# A minibinder for the WWC2 C2 domain, side chain by side chain

The target is the C2 domain of protein WWC2 from *Xenopus tropicalis*.

Target sequence: GAAQAQLILRYDSGNSSFVIIIVKARNNLSYVQFGSRIYFRVAVLPSSNDTSCLFRTKVYPATESVLFNELFRVSISQTTLQQKTLRVDMCSVGKTHREDCLAGTQISLADFSFSNDVHTQWY

Starting minibinder, 87 residues: MTRAERLVRFVREILEQLLEQGDPDDADTIEYYRNVLAMVEVNLERVRAGLPDRTVRAPGATDEQFAAARAAYLKLNDLPPDSNLDQ

In silico complex, binder last:
């Protein structure tokens, strides 16, 4: 199967904050060799000049399952967030001559429920 | 609602969703958030008793577990990672 990332997404209307947690990655060896290093890039797009919308995780050795539990926060209004797309990309860093983003997903936020509920899903 | 209360509520909601979904691949994630919850509940009790809002080690927590829970606390409250909450 394809590599997947488990995400927790929440909009906190009390603080006007979109919270993204990169929880875990699974099936990673379908894309990278054992012992390669992986991380995630996270972006809320289209970007502005506000750099707080672009994030990356720490880099970990790739196994079939890697626990990240890295939390990112974007200060953004609900109306503005609903005009955005969340982009999450798994990237590798190897002893090869390149760093490359190997798999990605885009999550439209237009229909995302923002009732302060936590949304936990594998993507 | 206080910072301490918001964080406890958030972590509880994460844990409830993981348990409801029942994915066998979530066992280590559930354990992680149980450990985070233990720490933030101790702090909430302290705050309700009038003590300062701090990151505190839950009984039995490893250094790694405490460090991870502390980092989550700081990010959720939009505080720098080098904030001194450890008195």
């Amino acid at each position: 199967g394809a590599a997947q990332a488990q995400l927790i997404l929440r909009y906190d209307s009390g603080n006007s904050s979109f919270v993204i947690i990169i929880v875990k990655a699974r099936n990673n060896l379908s894309y990278v060799q054992f012992g390669s290093r992986i991380y995630f890039r996270v972006a809320v797009l289209p970007s502005s000049n506000d750099t707080s919308c672009l994030f990356r995780t720490k880099v970990y050795p790739a196994t079939e399952s890697v626990l990240f539990n890295e939390l990112f926060r974007v200060s953004i209004s609900q109306t503005t967030l609903q005009q955005k797309t969340l982009r999450v990309d798994m990237c590798s860093v190897g002893k090869t001559h390149r760093e490359d983003c190997l798999a990605g997903t885009q999550i439209s936020l237009a229909d995302f429920s923002f009732s302060n509920d936590v949304h936990t899903q594998w993507y | 609602m206080t910072r301490a209360e918001r964080l406890v509520r958030f972590v509880r909601e994460i844990l409830e969703q993981l348990l409801e979904q029942g994915d066998p691949d979530d066992a280590d994630t559930i354990e992680y958030y149980r450990n985070v919850l233990a720490m933030v509940e101790v702090n909430l009790e302290r705050v309700r008793a009038g003590l300062p809002d701090r990151t505190v080690r839950a009984p039995g927590a490893t250094d790694e577990q405490f460090a991870a829970a502390r980092a989550a606390y700081l990010k959720l409250n939009d505080l720098p990672p080098d904030s001194n909450l450890d008195q």

Nothing here has been measured: every structure and every outcome is a computed prediction.

## The binder's first two helices and the target's strands

Round 1 places Thr29Leu in the binder's helix 2, which is predicted to weaken binding to the target. Thr29 rests against target Val23, whereas the longer leucine lies against target Leu67. The polar contacts nearby are reshuffled too. Binder Asp23 and Asp25 lose their salt bridges to target Arg26, and binder Asp23 and Asp26 pair with target Lys24. The extra bulk probably nudges this stretch into a less favorable fit. The starting design remains the running best.

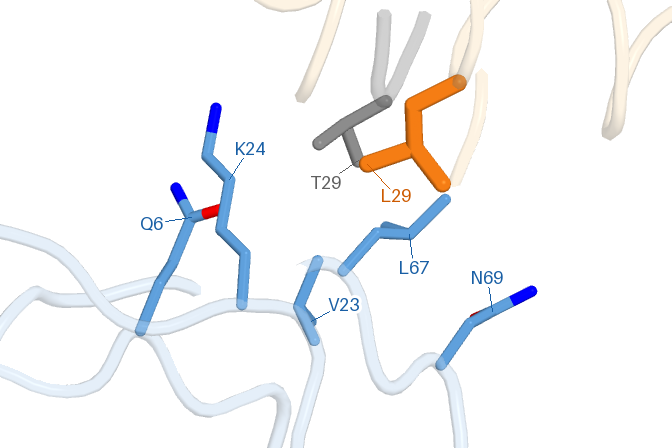
Thr29Leu near target Val23, Lys24 and Leu67, with the old side chain in gray, the new one in orange and target residues in blue. Dashes in these pictures mark polar contacts in a single prediction; the discussion ignores those that don't recur across predictions.

In round 2, the Gln17Leu variant is expected to be less able to bind the target. From helix 1, Gln17 hydrogen-bonds to the backbone of target Val118 and Thr120, and to the Thr120 side chain. Leucine still touches Val118, but its side chain cannot form hydrogen bonds, which likely explains the decline. Binder Gln21 also loses its bond to the Thr120 backbone. Glutamine stays.

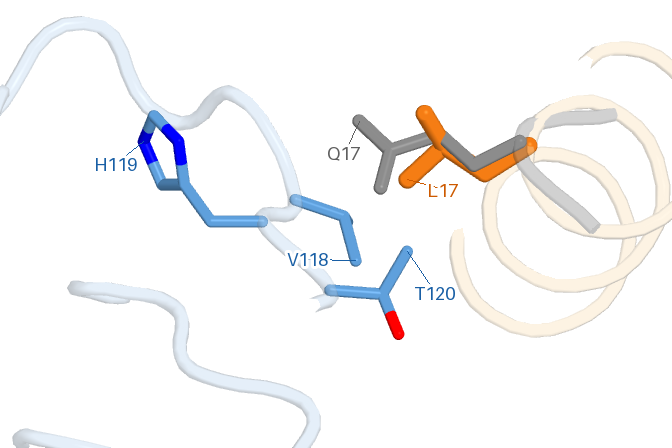
Gln17Leu beside target Val118, His119 and Thr120.

Introduce Ile14Met, as round 3 does, and what you get is a steep decline in predicted binding. Ile14, in helix 1, sits against target Ile8. With methionine, the binder cannot be placed reliably on the target, so there are no new contacts to read. One possibility is that the longer side chain needs more room than this spot offers. The mutation is dropped.

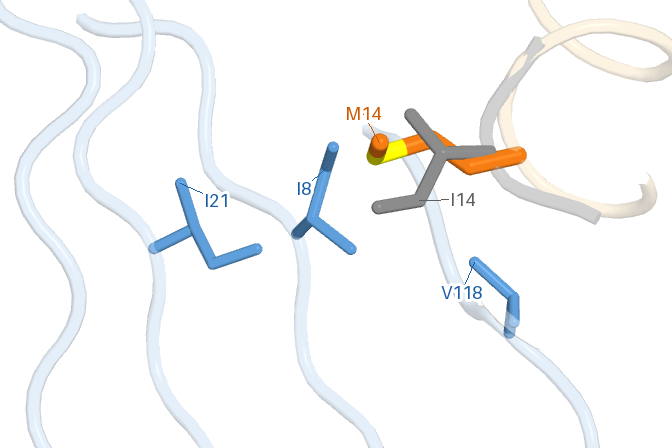
Ile14Met with target Ile8, Ile21 and Val118.

## Helix 3 and the loops

The computed outcome of Lys75Arg in round 4 is no real change in binding. Lys75, in helix 3, leans on target Leu71 and hydrogen-bonds to its backbone. Arginine bonds to the backbone of target Asn69 instead. Both side chains are long, flexible hydrogen-bond donors, and the exchange appears to be an even one. The running best keeps lysine.

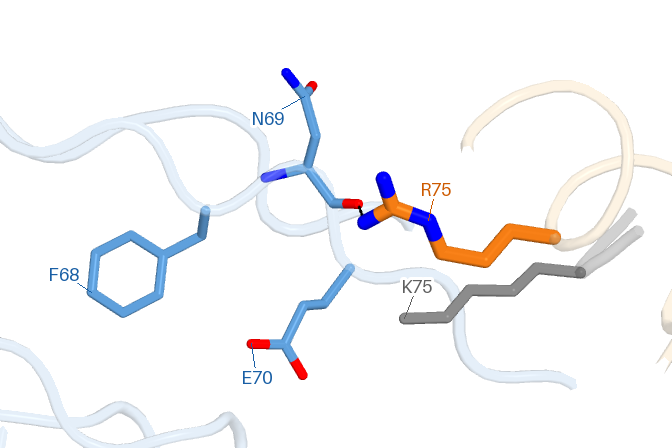
Lys75Arg near target Phe68, Asn69 and Glu70, with the old binder laid onto the new pose.

For round 5, our model estimates that Leu51Glu and Asp78Gly together leave binding about the same. Both lie in binder loops, and position 51 makes no lasting contact with the target as either residue. Asp78 lies against target Arg73, which glycine only grazes, while binder Lys75 gains a bond to the backbone of target Asn69. The effects may be small or may cancel. Neither mutation is carried forward.

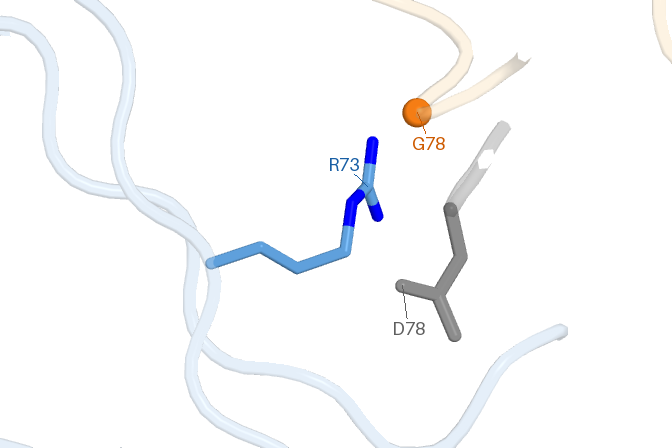
Asp78Gly next to target Arg73.

## Helix 1 and the strand around target Val118

If the binder takes on Gln21Phe in round 6, its engagement with the target is expected to be severely impaired. Gln21, in helix 1, hydrogen-bonds to the backbone of target Thr120, and the phenylalanine variant yields no trustworthy model of the complex. An exposed strand backbone suits polar partners, and a bulky hydrocarbon ring is plausibly a poor substitute for an amide. Gln21 stays.

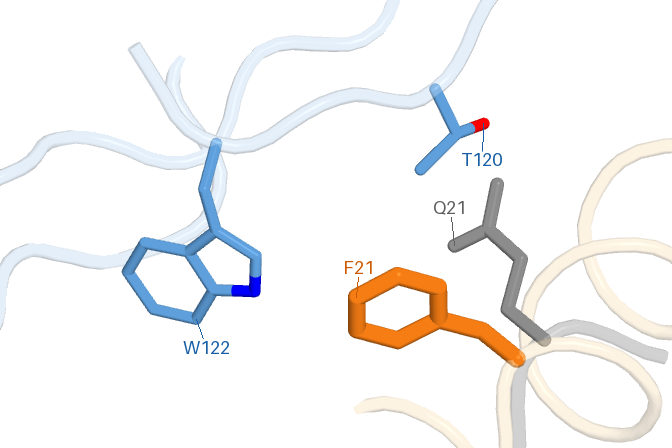
Gln21Phe beside target Thr120 and Trp122.

Round 7 reverses a charge in helix 1 with Glu13Lys, which is predicted to strengthen binding. Both side chains rest on target Val118, so the new contacts appear elsewhere: binder Leu18 meets target Thr120, and binder Asp26 hydrogen-bonds to target Trp122. A positive charge may also be more comfortable near target Asp117, although no salt bridge appears in this model. The Lys13 variant becomes the running best.

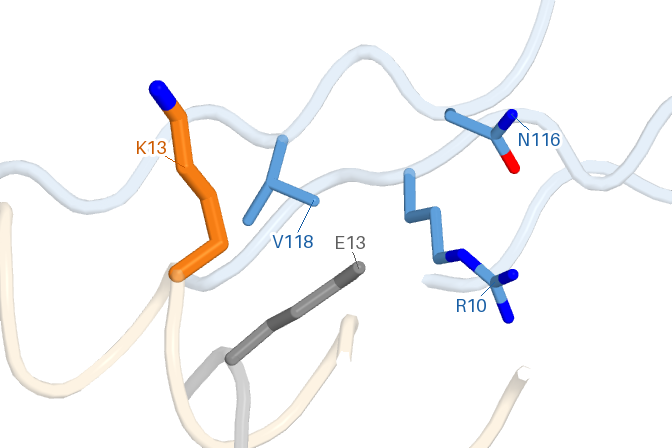
Glu13Lys with target Arg10, Asn116 and Val118.

The Gln17Asn variant of round 8 is predicted to leave the binder less able to hold the target. Asparagine keeps the amide but is one carbon shorter. It still bonds to the backbone of target Val118 and the side chain of target Thr120, but it misses the Thr120 backbone. Taken with the leucine result, this suggests that position 17 needs both glutamine's polarity and its reach. The running best is unchanged.

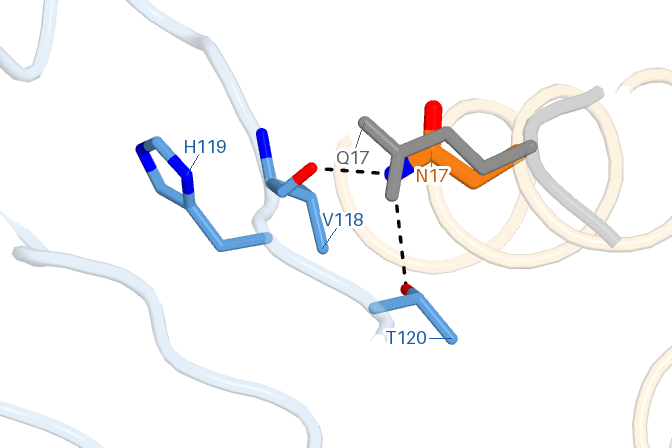
Gln17Asn beside target Val118, His119 and Thr120.

## Aromatic side chains at the interface

Bring in Phe10Gln and Asp25Trp together in round 9, and you get a large drop in predicted binding. In the running best, Phe10 of helix 1 nestles among target Ile8, Arg10 and Val118. Asp25 of helix 2 forms a salt bridge with target Arg26 and bonds through its backbone to target Lys24. The variant has no dependable bound arrangement. Losing the ring, losing the charge or adding tryptophan's bulk could each hurt, and this round cannot separate them. Both mutations are discarded.

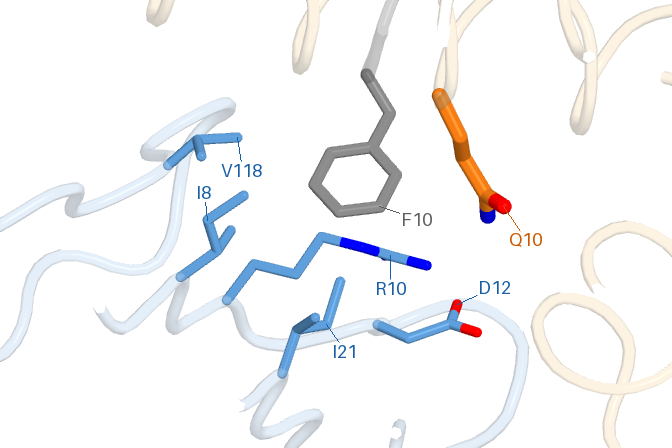
Phe10Gln among target Ile8, Arg10, Ile21 and Val118.

The modelled outcome of Tyr32Phe in round 10 is essentially unchanged binding. Tyr32, in helix 2, lies against target Asn69, while phenylalanine, lacking the hydroxyl, keeps no consistent contact with the target. That contact therefore seems to contribute little. The running best retains tyrosine.

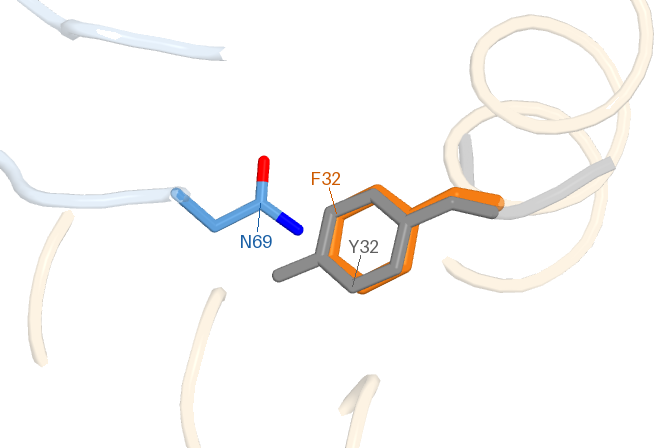
Tyr32Phe near target Asn69.

## Around target Ile8, Lys24 and Arg73

In round 11, our model estimates that Ile14Val and Leu76Ile together boost binding greatly. Val14 touches target Ile8 just as isoleucine does, and position 76, in helix 3, keeps its backbone hydrogen bond to target Arg73. The differences lie around them. Binder Lys13 now forms a salt bridge with target Asp117, binder Arg9 bonds to the backbone of target Phe114, and binder Lys75 settles on target Leu71, while binder Tyr32 leaves target Asn69.

Small changes in hydrophobic shape may let the helices seat better, but neither mutation can be credited alone. Both enter the running best.

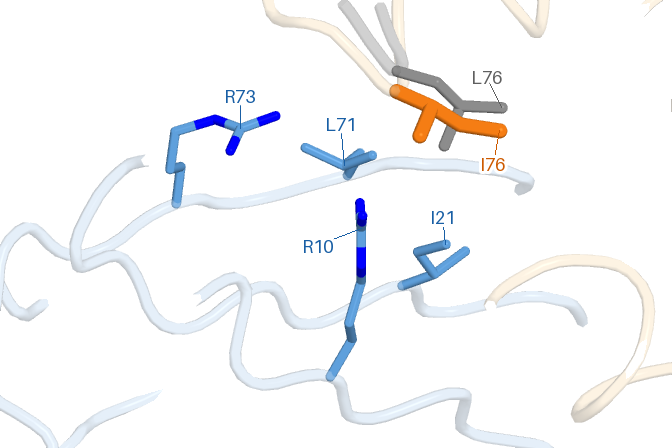
Leu76Ile with target Arg10, Ile21, Leu71 and Arg73.

If the binder adopts Asp28Glu in round 12, its hold on the target is predicted to suffer. Asp28, in helix 2, only brushes target Lys24, and the longer glutamate reaches it to form a salt bridge. However, binder Lys75 loses its contact with target Leu71. The contacts do not fully explain the decline, but an added salt bridge is evidently no guarantee of a better design. Asp28 stays.

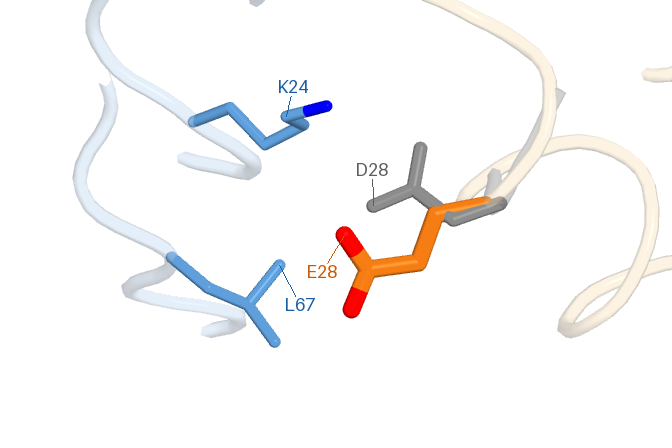
Asp28Glu near target Lys24 and Leu67.

Round 13 puts a polar residue in helix 3 with Ile76Gln, which sharply weakens modelled binding. Glutamine keeps the backbone bond to target Arg73 and adds hydrogen bonds to target Arg10. Meanwhile, binder Arg6 comes away from target Gly14, and binder Lys75 from target Leu71. A hydrophobic residue at 76 may help position the helices in a way that new polar bonds cannot replace. Isoleucine is retained.

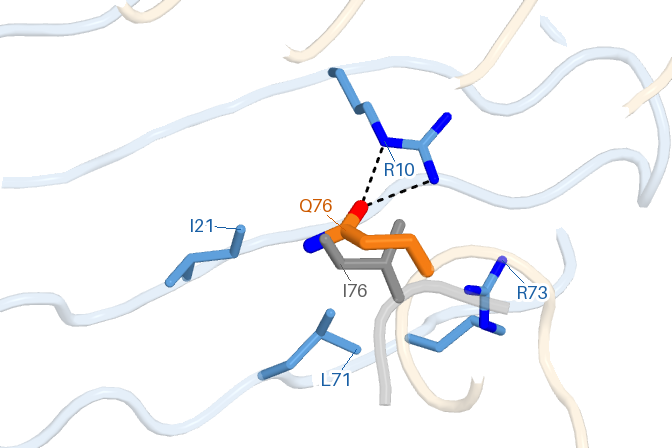
Ile76Gln with target Arg10, Ile21, Leu71 and Arg73.

Round 14 tries Asp78Gly alone, and this variant is expected to be about as able to bind as the running best. Here Asp78 both touches target Arg73 and forms a salt bridge with it, whereas glycine hardly reaches it. As in round 5, this loop contact looks dispensable, perhaps because water competes well for exposed charges. The mutation is not kept.

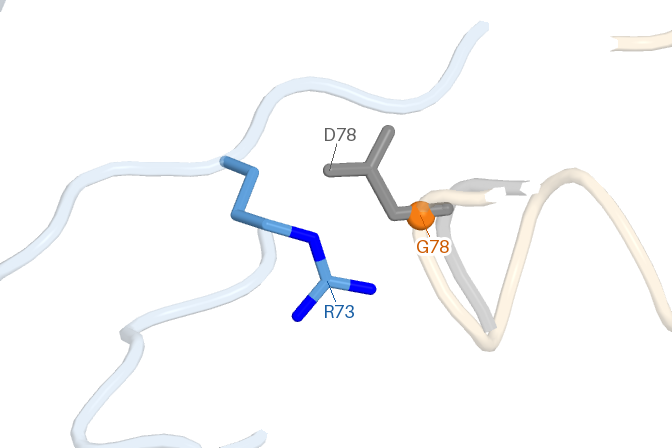
Asp78Gly beside target Arg73.

## Along helices 1 and 3

Combine Lys13Gln with Lys75Arg in round 15, and what you get is a large decline in predicted binding. Gln13 still rests on target Val118 but loses the salt bridge to target Asp117. Arg75 keeps lysine's contacts with target Asn69 and Leu71. Elsewhere, binder Arg6, Arg9 and Thr29 lose their contacts with target Gly14, Phe114 and Gln6, respectively.

Since Lys75Arg alone is neutral in round 4, the lost charge at 13 is the likelier cause, though that comparison involves an earlier design. Both lysines stay.

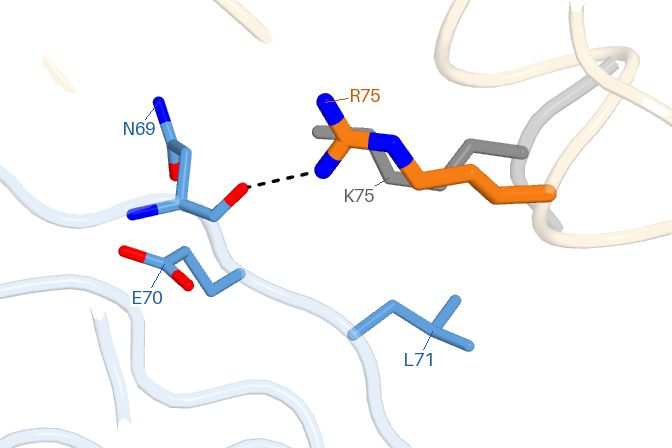
Lys75Arg near target Asn69, Glu70 and Leu71.

The predicted outcome of Leu7Ser in round 16 is a gain in binding. Position 7 lies in helix 1, and neither leucine nor serine maintains contact with the target. The contact that appears is between the backbone of binder Ile76 and target Arg10. A smaller side chain might subtly change how the binder's helices settle, but the contacts do not reveal a mechanism. Ser7 joins the running best.

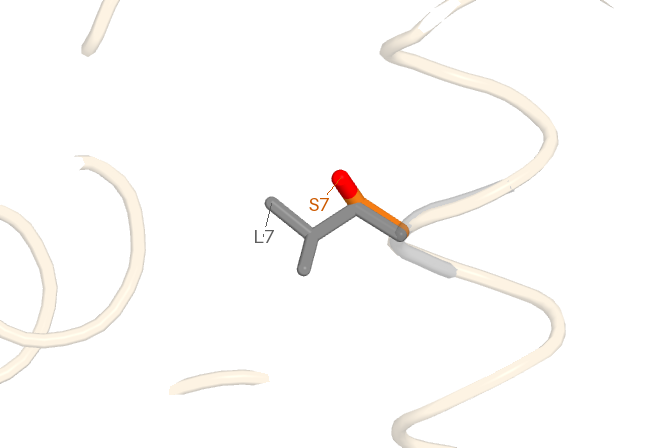
Leu7Ser, with no target residue close enough to be drawn.

If the binder takes on Phe10Glu in round 17, its engagement is expected to be badly impaired. The ring that fits among target Ile8, Arg10 and Val118 gives way to a carboxylate, and no reliable complex emerges. Glutamate could in principle pair with Arg10, but the site seems to need hydrophobic coverage more, a reading consistent with round 9. Phe10 stays.

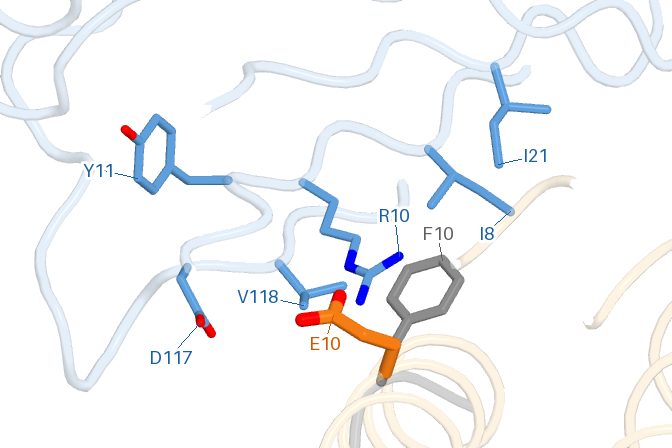
Phe10Glu near target Ile8, Arg10, Ile21 and Val118, with the variant laid onto the earlier design's pose.

## The whole interface

The best design in the series is the round 16 variant, which carries Leu7Ser, Glu13Lys, Ile14Val and Leu76Ile. Its predicted binding is far better than that of the start, and its interface is modelled with confidence.

Final sequence: MTRAERSVRFVRKVLEQLLEQGDPDDADTIEYYRNVLAMVEVNLERVRAGLPDRTVRAPGATDEQFAAARAAYLKINDLPPDSNLDQ

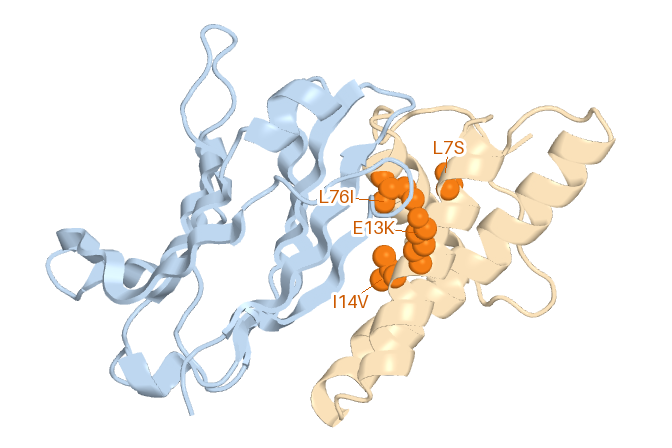
The final complex, with the target in pale blue, the binder in pale orange and the side chains that differ from the start as orange spheres.

## What this target wants from a binder

The predictions favor a helix 1 that combines hydrophobic fit with precise hydrogen bonding. Binder position 10 does best with phenylalanine against target Ile8, Arg10 and Val118. Position 14 suits a compact, branched residue against target Ile8, with valine in the best design. Glutamines at binder 17 and 21 satisfy the target backbone around Val118 and Thr120, and lysine at binder 13 complements target Asp117.

Beyond that helix, the predictions favor keeping binder Thr29 and Asp28 short, and position 76 hydrophobic. Binder Asp23 and Asp25 pair with target Arg26, though neither is tested alone. There is more latitude at binder positions 32 and 78, and position 75 tolerates arginine in the starting design.

The changes to avoid, by these predictions, are polar replacements for binder Phe10 or Ile76, methionine at 14, a shorter or nonpolar residue at 17, phenylalanine at 21, longer side chains at 28 and 29, and probably any loss of the positive charge at 13.